# Substitutions in a minibinder against Clostridium flavodoxin

The binder covers a surface of Clostridium flavodoxin where loops, strands and a helix present methionines, aromatic rings and branched hydrophobic side chains, interspersed with polar groups. It is a 70-residue minibinder with two helices, the second of which supplies most of the starting interface. All structures and binding effects described here come from computation, and none has been measured in a laboratory.

Target sequence: MKTVIIYSTKHEFTKDCSIKLSQKLNGDVELFNLKENNDVKLDQYDNVIIGSPIYMGQILKEIQKFCMENLDKLKDKNIGLFLCGMSEEKKMQEFFNAFPEALLNKSIVKECFGGAFIFKKMNFFEKFIVKRITKSSDDMMKNEEENIDKFAQKFNLIEK

Starting binder sequence: PSPEEIRQIIRIFKRILDILIRIVRELEAIVKANGEDDPSNDGIKETIEILKEIGTSLELIIMYLEWYLQ

This is the structural model for those sequences.
């Protein structure tokens, strides 16, 4: 069986999570970054995993557009969804607000992966503000490895 | 700065973020009411994008401060 992880990212954390997830999945897994190329051929994949950071209750525009444009094809696939966001208490609420209902109902795995900042990758304004408030320039790196493992275990069981 | 002072800053930033989210939702409703591709939306769509960038930066700052306090 062939799997594609379709993602987009603003601060590289979702890319890092996608790579880590791909290393834990069985079978042939390809990564596809929608910021780099928006022409993915879904017919060749049995399994489609869609990942995005979430900001202001919304996934990235290119992920929104991809989901809406490919909804009919996605209904025939095994679907996994993940979000990289700040609020674990609102995990399911964020999924319901972010993805089309038809895709949510089709998905077999939904997980929230933690967010991470890399201070040196923040823009000037963001760096200025956090430096002034904390007097710190430390990179923040938080990755919910346990949730990535949980996603992979559930998805691998379905794949046989 | 004390941890309590940082918590108060986070509370203020979260209130500002909530306001931004509400404004963006209202502007998006206007865009839909006019028709997504209507040229009258061009200024509104630009405003939405600016507010989303500000809100995204504010969310990142809040996340950093919450991590800092752990």

Each variant is made from the baseline, meaning the best design so far, and is compared with it. Substitutions are always in the binder.

1. The variant has leucine in place of Ser57, a second-helix residue that hydrogen-bonds to the target's Glu126 and rests against it. Predicted binding is reduced, and the starting design remains the baseline. The model cannot place this variant reliably on the target, so its contacts are unknown. A plausible cause is that leucine offers no hydroxyl to the glutamate's carboxylate.

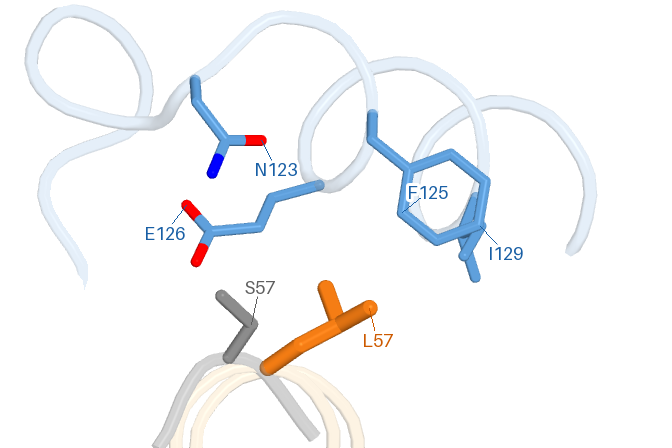
Leucine in place of Ser57 near the target's Asn123, Phe125 and Glu126, with the old side chain gray, the new one orange and target residues blue. Throughout, dashed lines are the polar contacts of just the one model drawn; a bond that most other predictions lack is treated as absent in the text.

2. Methionine goes in place of Pro1, which only grazes the target's Ile133 and Lys135. By the model, this variant is more likely to bind, and it becomes the baseline. Met1 lies against target Ile133, which binder Phe13 no longer touches, and binder Ser57 gains a hydrogen bond to target Asn123. The long, flexible methionine may cover the hydrophobic isoleucine better than proline can.

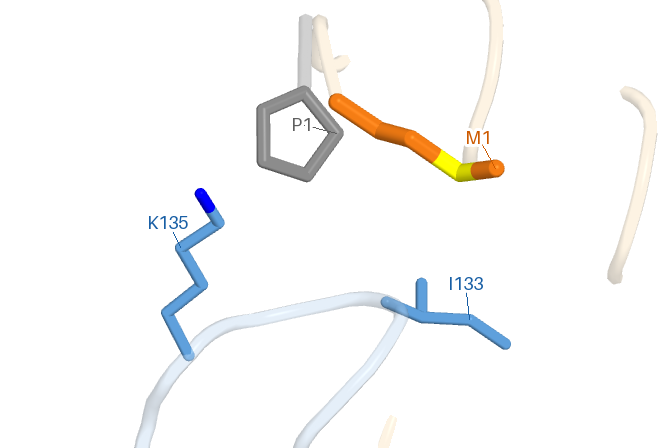
Methionine in place of Pro1, with the target's Ile133 and Lys135.

3. Two substitutions come together: aspartate in place of Leu17, which skims the target's Met56, and methionine in place of Leu60, which contacts its Phe117, Met122 and Glu126. Predicted binding is unchanged, and neither is kept. Asp17 stays marginal, while Met60 touches target His11 and Phe117. Exchanging similarly sized hydrophobic residues at 60 may matter little, although opposing effects could also cancel.

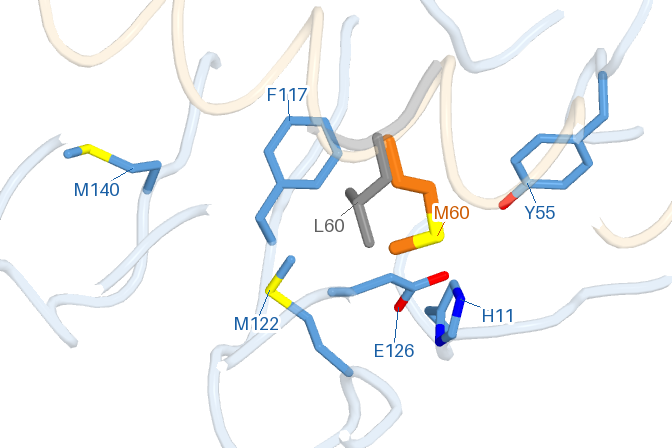
Methionine in place of Leu60, with the target's His11, Phe117, Met122 and Glu126.

4. Valine stands in place of Thr56, which leans on the target's Tyr55. The model finds binding about as likely as before, so the baseline stays. Valine has nearly the shape of threonine and meets the same ring, suggesting that the hydroxyl contributes little here.

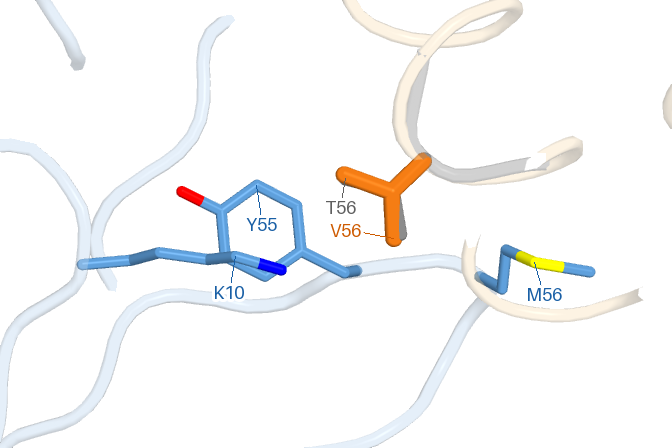
Valine in place of Thr56, with the target's Tyr55 and Met56.

5. Valine in place of Thr56, beside the target's Tyr55, is combined with threonine in place of Leu60, which contacts its Phe117, Met122 and Glu126. Predicted binding is greatly improved, and both substitutions enter the baseline. Val56 now touches target Tyr55 and Met56, Thr60 retains target Phe117 and Glu126, and binder Arg25 gains a hydrogen bond to the target's Met56 backbone. Since valine alone is neutral, the gain appears to need Thr60, by itself or together with Val56. A small, partly polar residue may suit a site shared by a ring and a carboxylate.

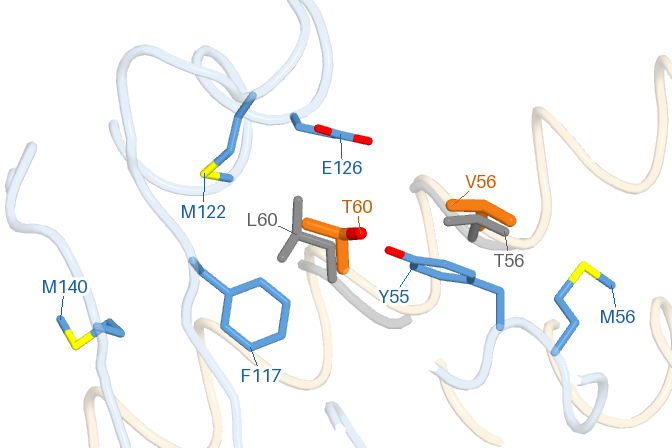
Threonine in place of Leu60 and valine in place of Thr56, with the target's Tyr55, Met56, Phe117 and Glu126.

6. This variant carries serine in place of Met63, which sits against the target's Gly85, Met86 and Phe117. It is less likely to bind, by the model, and is set aside. Ser63 contacts target Met86, Phe117 and Met140, but a short polar side chain probably fills this hydrophobic space poorly.

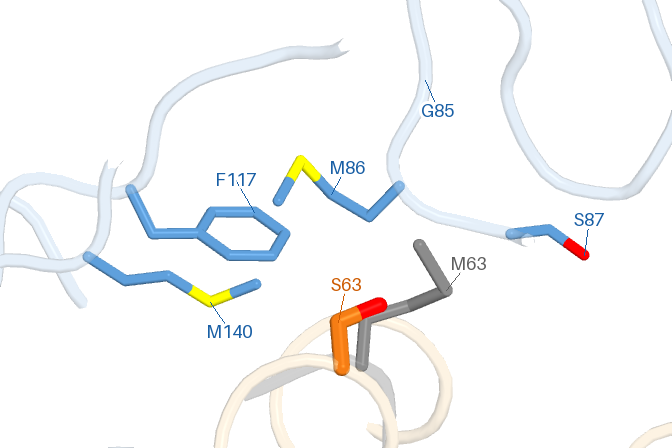
Serine in place of Met63, with the target's Met86, Phe117 and Met140.

7. Serine in place of Arg25 accompanies leucine in place of Tyr64. The arginine bonds to the target's Met56 backbone and touches its Gln58; the tyrosine lies among target Met122, Val130 and Met140 and hydrogen-bonds to the Asp138 backbone. Predicted binding is sharply reduced, and the baseline stands. Ser25 has no stable target contact, while Leu64 keeps the hydrophobic neighbors but loses Asp138. Both lost backbone bonds may matter, though their shares cannot be separated.

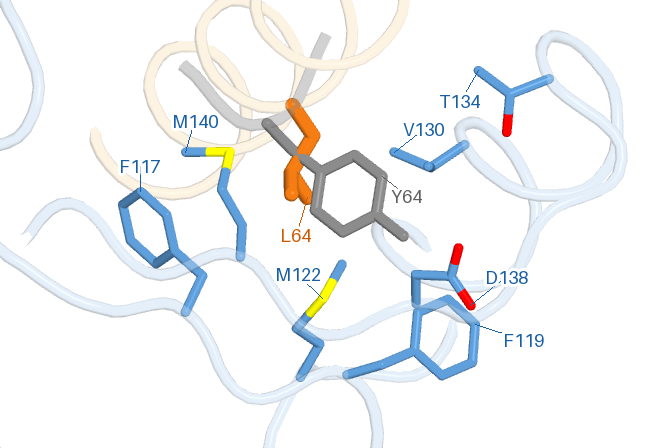
Leucine in place of Tyr64, with the target's Met122, Val130, Asp138 and Met140.

8. The substitutions are glutamine in place of Arg25 and proline in place of Tyr64, the residues bonded to the target backbone at Met56 and Asp138. The model makes binding far less likely, and neither is adopted. Glutamine finds no lasting partner, and Pro64 touches only target Phe117 and Val130. Beyond the missing bonds, proline may distort the second helix because it lacks a backbone amide hydrogen.

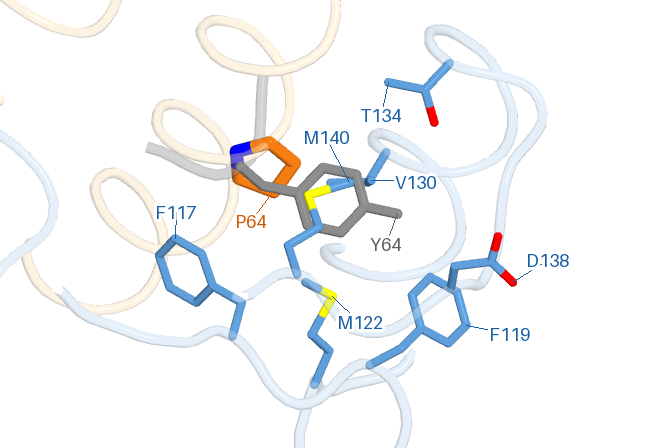
Proline in place of Tyr64, with the target's Phe117, Val130 and Asp138.

9. Aspartate goes in place of Ile21, which rests on the target's Met56, and glutamine in place of Glu59, which hydrogen-bonds to that residue's backbone. Predicted binding is reduced, so both are dropped. Gln59 bonds to the target backbone at Ile54 and Met56 and touches Tyr55, but Asp21 hardly reaches Met56, and binder Lys52 and Val56 lose it too. Poorer cover of this methionine may outweigh the added bond.

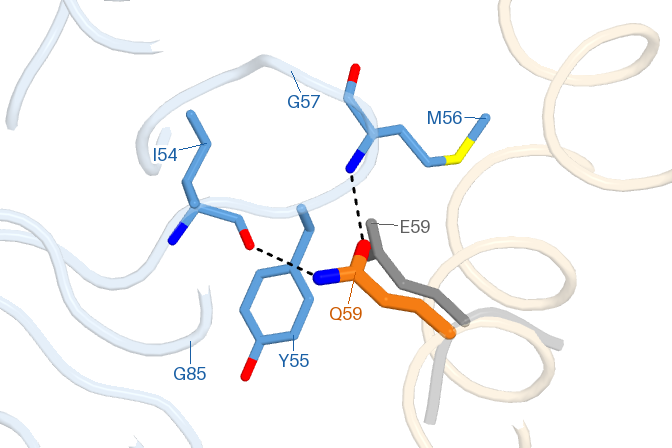
Glutamine in place of Glu59, with the target's Ile54, Tyr55 and Met56.

10. Phenylalanine is tried in place of Met63, the neighbor of the target's Gly85, Met86 and Phe117. By the model, binding is less likely, and methionine stays. The ring touches target Met86 and Ser87 but not Gly85 or Phe117, perhaps because it is too broad and rigid to settle where methionine does.

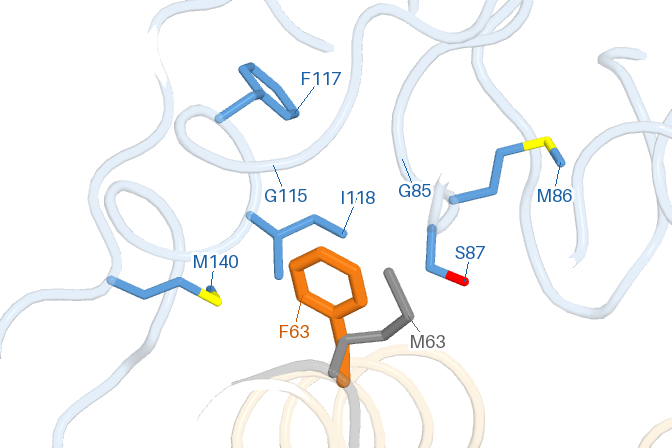
Phenylalanine in place of Met63, with the target's Met86, Ser87 and Phe117.

11. The single substitution is isoleucine in place of Arg25, which reaches the target's Met56 backbone and Gln58. The result is reduced predicted binding, and arginine is retained. Ile25 makes no persistent target contact, and binder Trp67 loses target Gly115 and Phe117. Isoleucine probably lacks the length and hydrogen-bond donors needed to engage this loop.

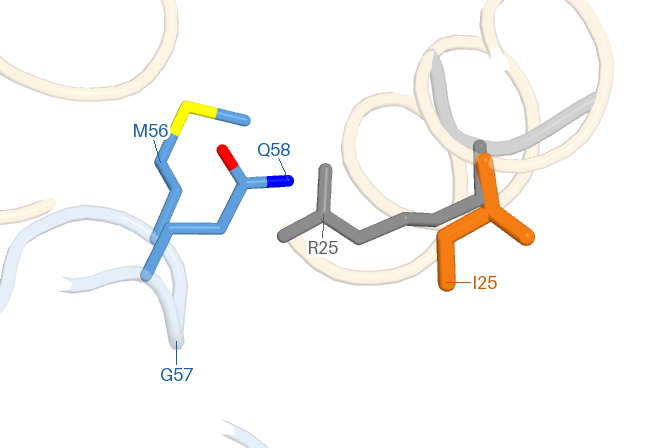
Isoleucine in place of Arg25, with the target's Met56, Gly57 and Gln58.

12. Arginine stands in place of Thr60, which touches the target's Phe117 and Glu126. Predicted binding is greatly reduced, and Thr60 stays. Arginine keeps both contacts, adding a salt bridge to target Glu126 and a hydrogen bond to target His11, yet binder Arg25 and Lys52 lose their hold on target Met56. Accommodating so long a side chain may cost more than its new bonds return.

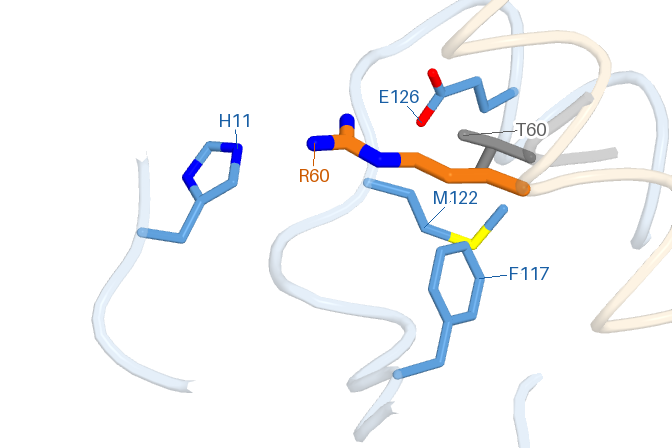
Arginine in place of Thr60, with the target's His11, Phe117 and Glu126.

13. The variant has leucine in place of Tyr68, which lies against the target's Thr134 and Met140 near the end of the second helix. It is much less likely to bind, by the model, and is discarded. No dependable bound arrangement emerges, so contacts cannot explain the loss. Leucine may lack the reach and flat surface of an aromatic side chain.

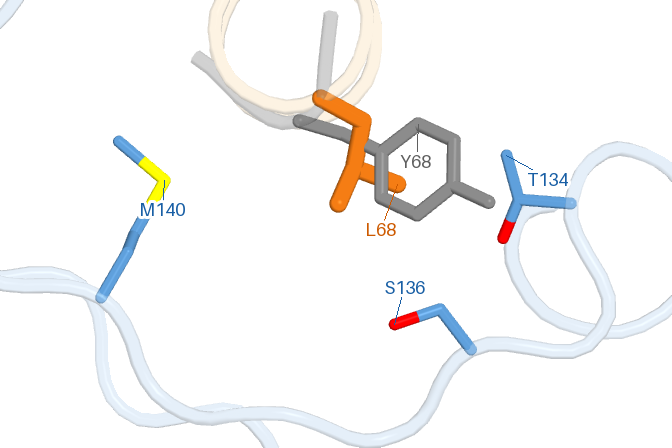
Leucine in place of Tyr68, with the target's Thr134, Ser136 and Met140.

14. Threonine in place of Arg25, which contacts the target's Met56 and Gln58, is paired with tyrosine in place of Val56, which contacts its Tyr55 and Met56. Predicted binding is reduced, leaving the baseline as it is. Thr25 does not hold on to the target, and Tyr56 retains only target Tyr55. Either substitution could be responsible, since both give up contact with target Met56.

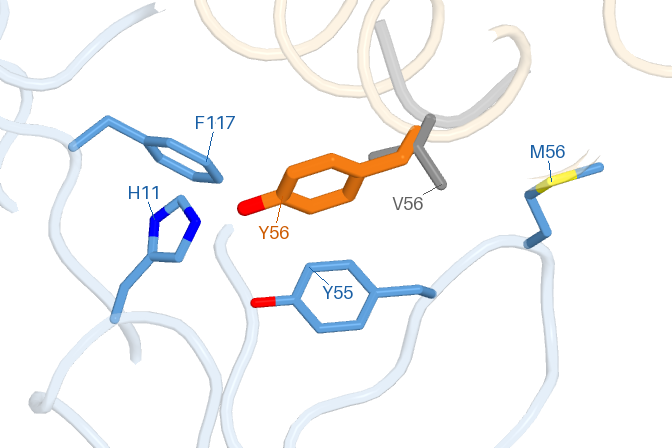
Tyrosine in place of Val56, with the target's Tyr55 and Met56.

15. Leucine goes in place of Met63, which adjoins the target's Gly85, Met86 and Phe117. Predicted binding is improved, and this variant becomes the baseline. Leu63 touches target Met86, Ser87 and Phe117. Binder Asp18 gains a salt bridge to target Lys90 and binder Tyr64 reaches target Phe117, although Arg25 loses its target contacts. Taken with serine and phenylalanine, the result suggests that this site prefers a compact hydrophobic side chain of medium size.

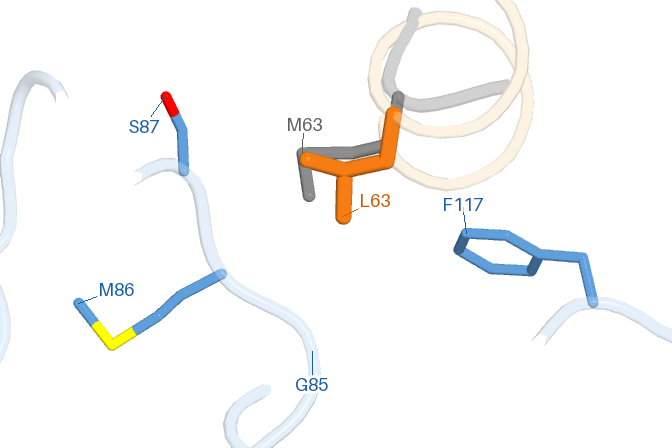
Leucine in place of Met63, with the target's Met86, Ser87 and Phe117.

16. Tryptophan is tried in place of Tyr68, which in this baseline touches the target's Thr134 and Met140 and hydrogen-bonds to the Thr134 backbone. Modelled binding is essentially unchanged, and tyrosine stays. Trp68 keeps both neighbors without the bond, which suggests that aromatic surface matters more here than the hydroxyl.

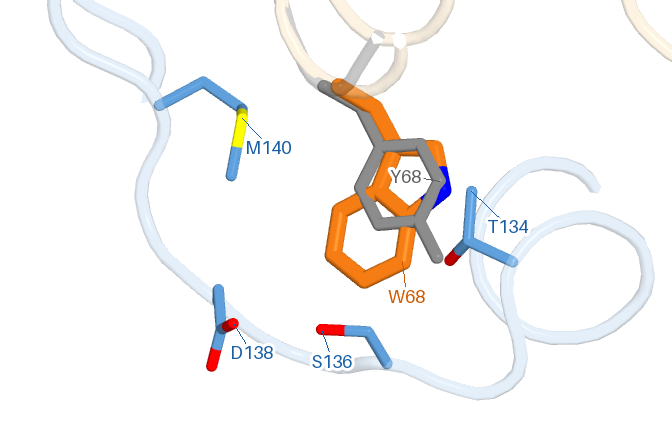
Tryptophan in place of Tyr68, with the target's Thr134 and Met140.

17. This variant carries leucine in place of Lys52, which lies along the target's Met56 and hydrogen-bonds to its Gln58. The model finds it less likely to bind, so lysine is kept. Leucine preserves the methionine contact but cannot make the bond. Binder Glu28 also loses target Gln58, and the salt bridges from binder Lys14 and Asp18 disappear. Lysine probably suits the site by combining a hydrocarbon stem with a polar tip.

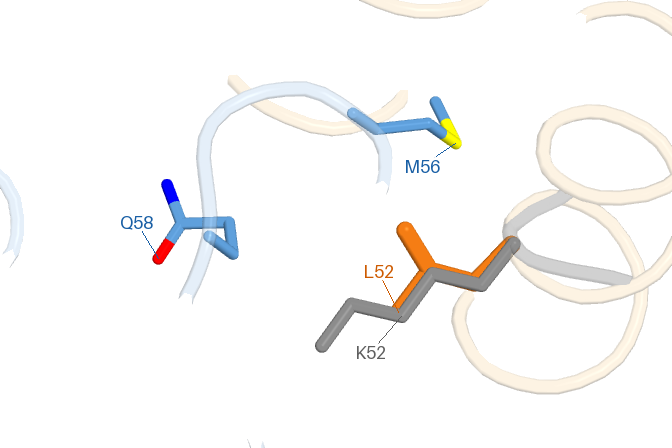
Leucine in place of Lys52, with the target's Met56 and Gln58.

18. Aspartate in place of Glu28, which hydrogen-bonds to the target's Gln58, comes with leucine in place of Ser57, which bonds to its Asn123 and Glu126. Predicted binding is strongly reduced, and neither is carried forward. Asp28 keeps its bond, whereas Leu57 trades both polar partners for contact with target Phe125. Leucine is the likelier cause, given its effect alone in variant 1, but aspartate may contribute.

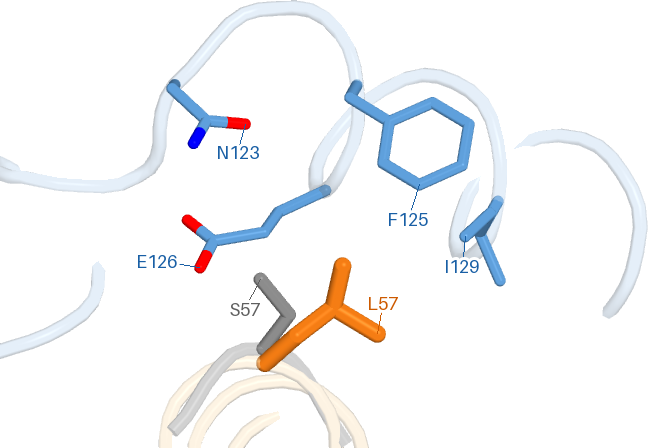
Leucine in place of Ser57, with the target's Asn123, Phe125 and Glu126.

19. Tyrosine stands in place of Lys14, a first-helix residue that forms a salt bridge with the target's Glu89. Predicted binding is unchanged, and the baseline keeps lysine. Tyr14 merely brushes target Ser87, and the bridge from binder Asp18 to target Lys90 also goes. These bridges may be worth little, or their loss may be offset because binder Glu66 no longer sits near the like charge of target Glu89.

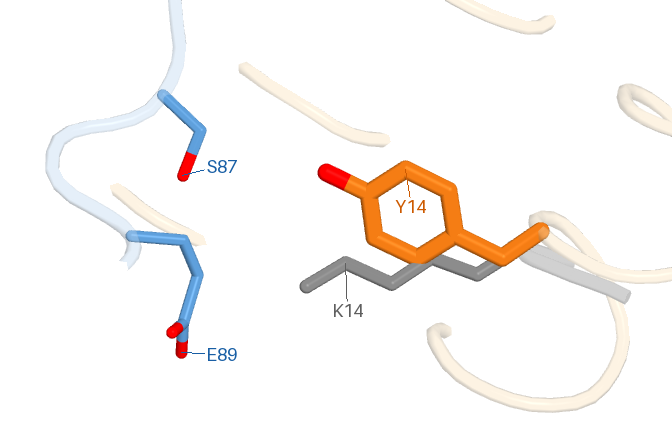
Tyrosine in place of Lys14, with the target's Ser87 and Glu89.

The best design overall is variant 15, which differs from the start by Met1, Val56, Thr60 and Leu63. Its predicted binding is greatly improved over the starting design, and its interface is modelled with confidence.

Final binder sequence: MSPEEIRQIIRIFKRILDILIRIVRELEAIVKANGEDDPSNDGIKETIEILKEIGVSLETIILYLEWYLQ

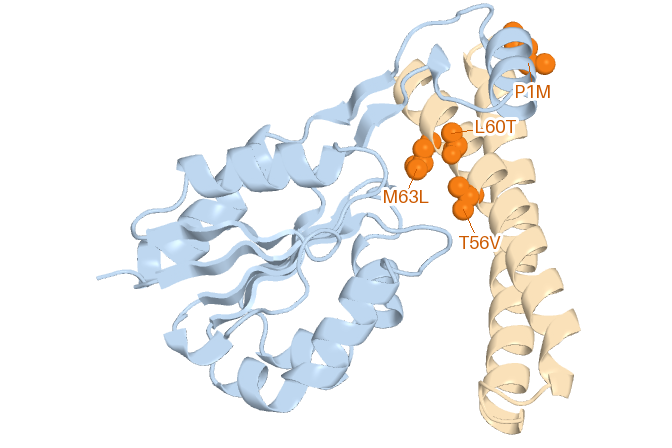
The whole final complex, with the target pale blue, the binder pale orange and side chains that differ from the start as orange spheres.

Against this target, the predictions favor a second helix with modestly sized residues in its middle and aromatic ones near its end. Valine at 56 with threonine at 60 suits the target's Tyr55, Met56, Phe117 and Glu126, and leucine at 63 suits its Met86 and Phe117. Position 68 accepts tyrosine or tryptophan. Tyr64 combines hydrophobic contact with a backbone hydrogen bond, although it is only ever replaced alongside Arg25.

Around this center, the model prefers serine at 57 for the target's Asn123 and Glu126, lysine at 52 for its Met56 and Gln58, and methionine at 1 for its Ile133. Binder Ile21 and Arg25 seem worth keeping, though the first is changed only in a pair and the second has no steady contact in the final complex. The predictions disfavor leucine at 52, 57 or 68, arginine at 60, serine or phenylalanine at 63, and probably proline within the helix. Added polar bonds do not by themselves improve predicted binding when the surrounding fit is disturbed.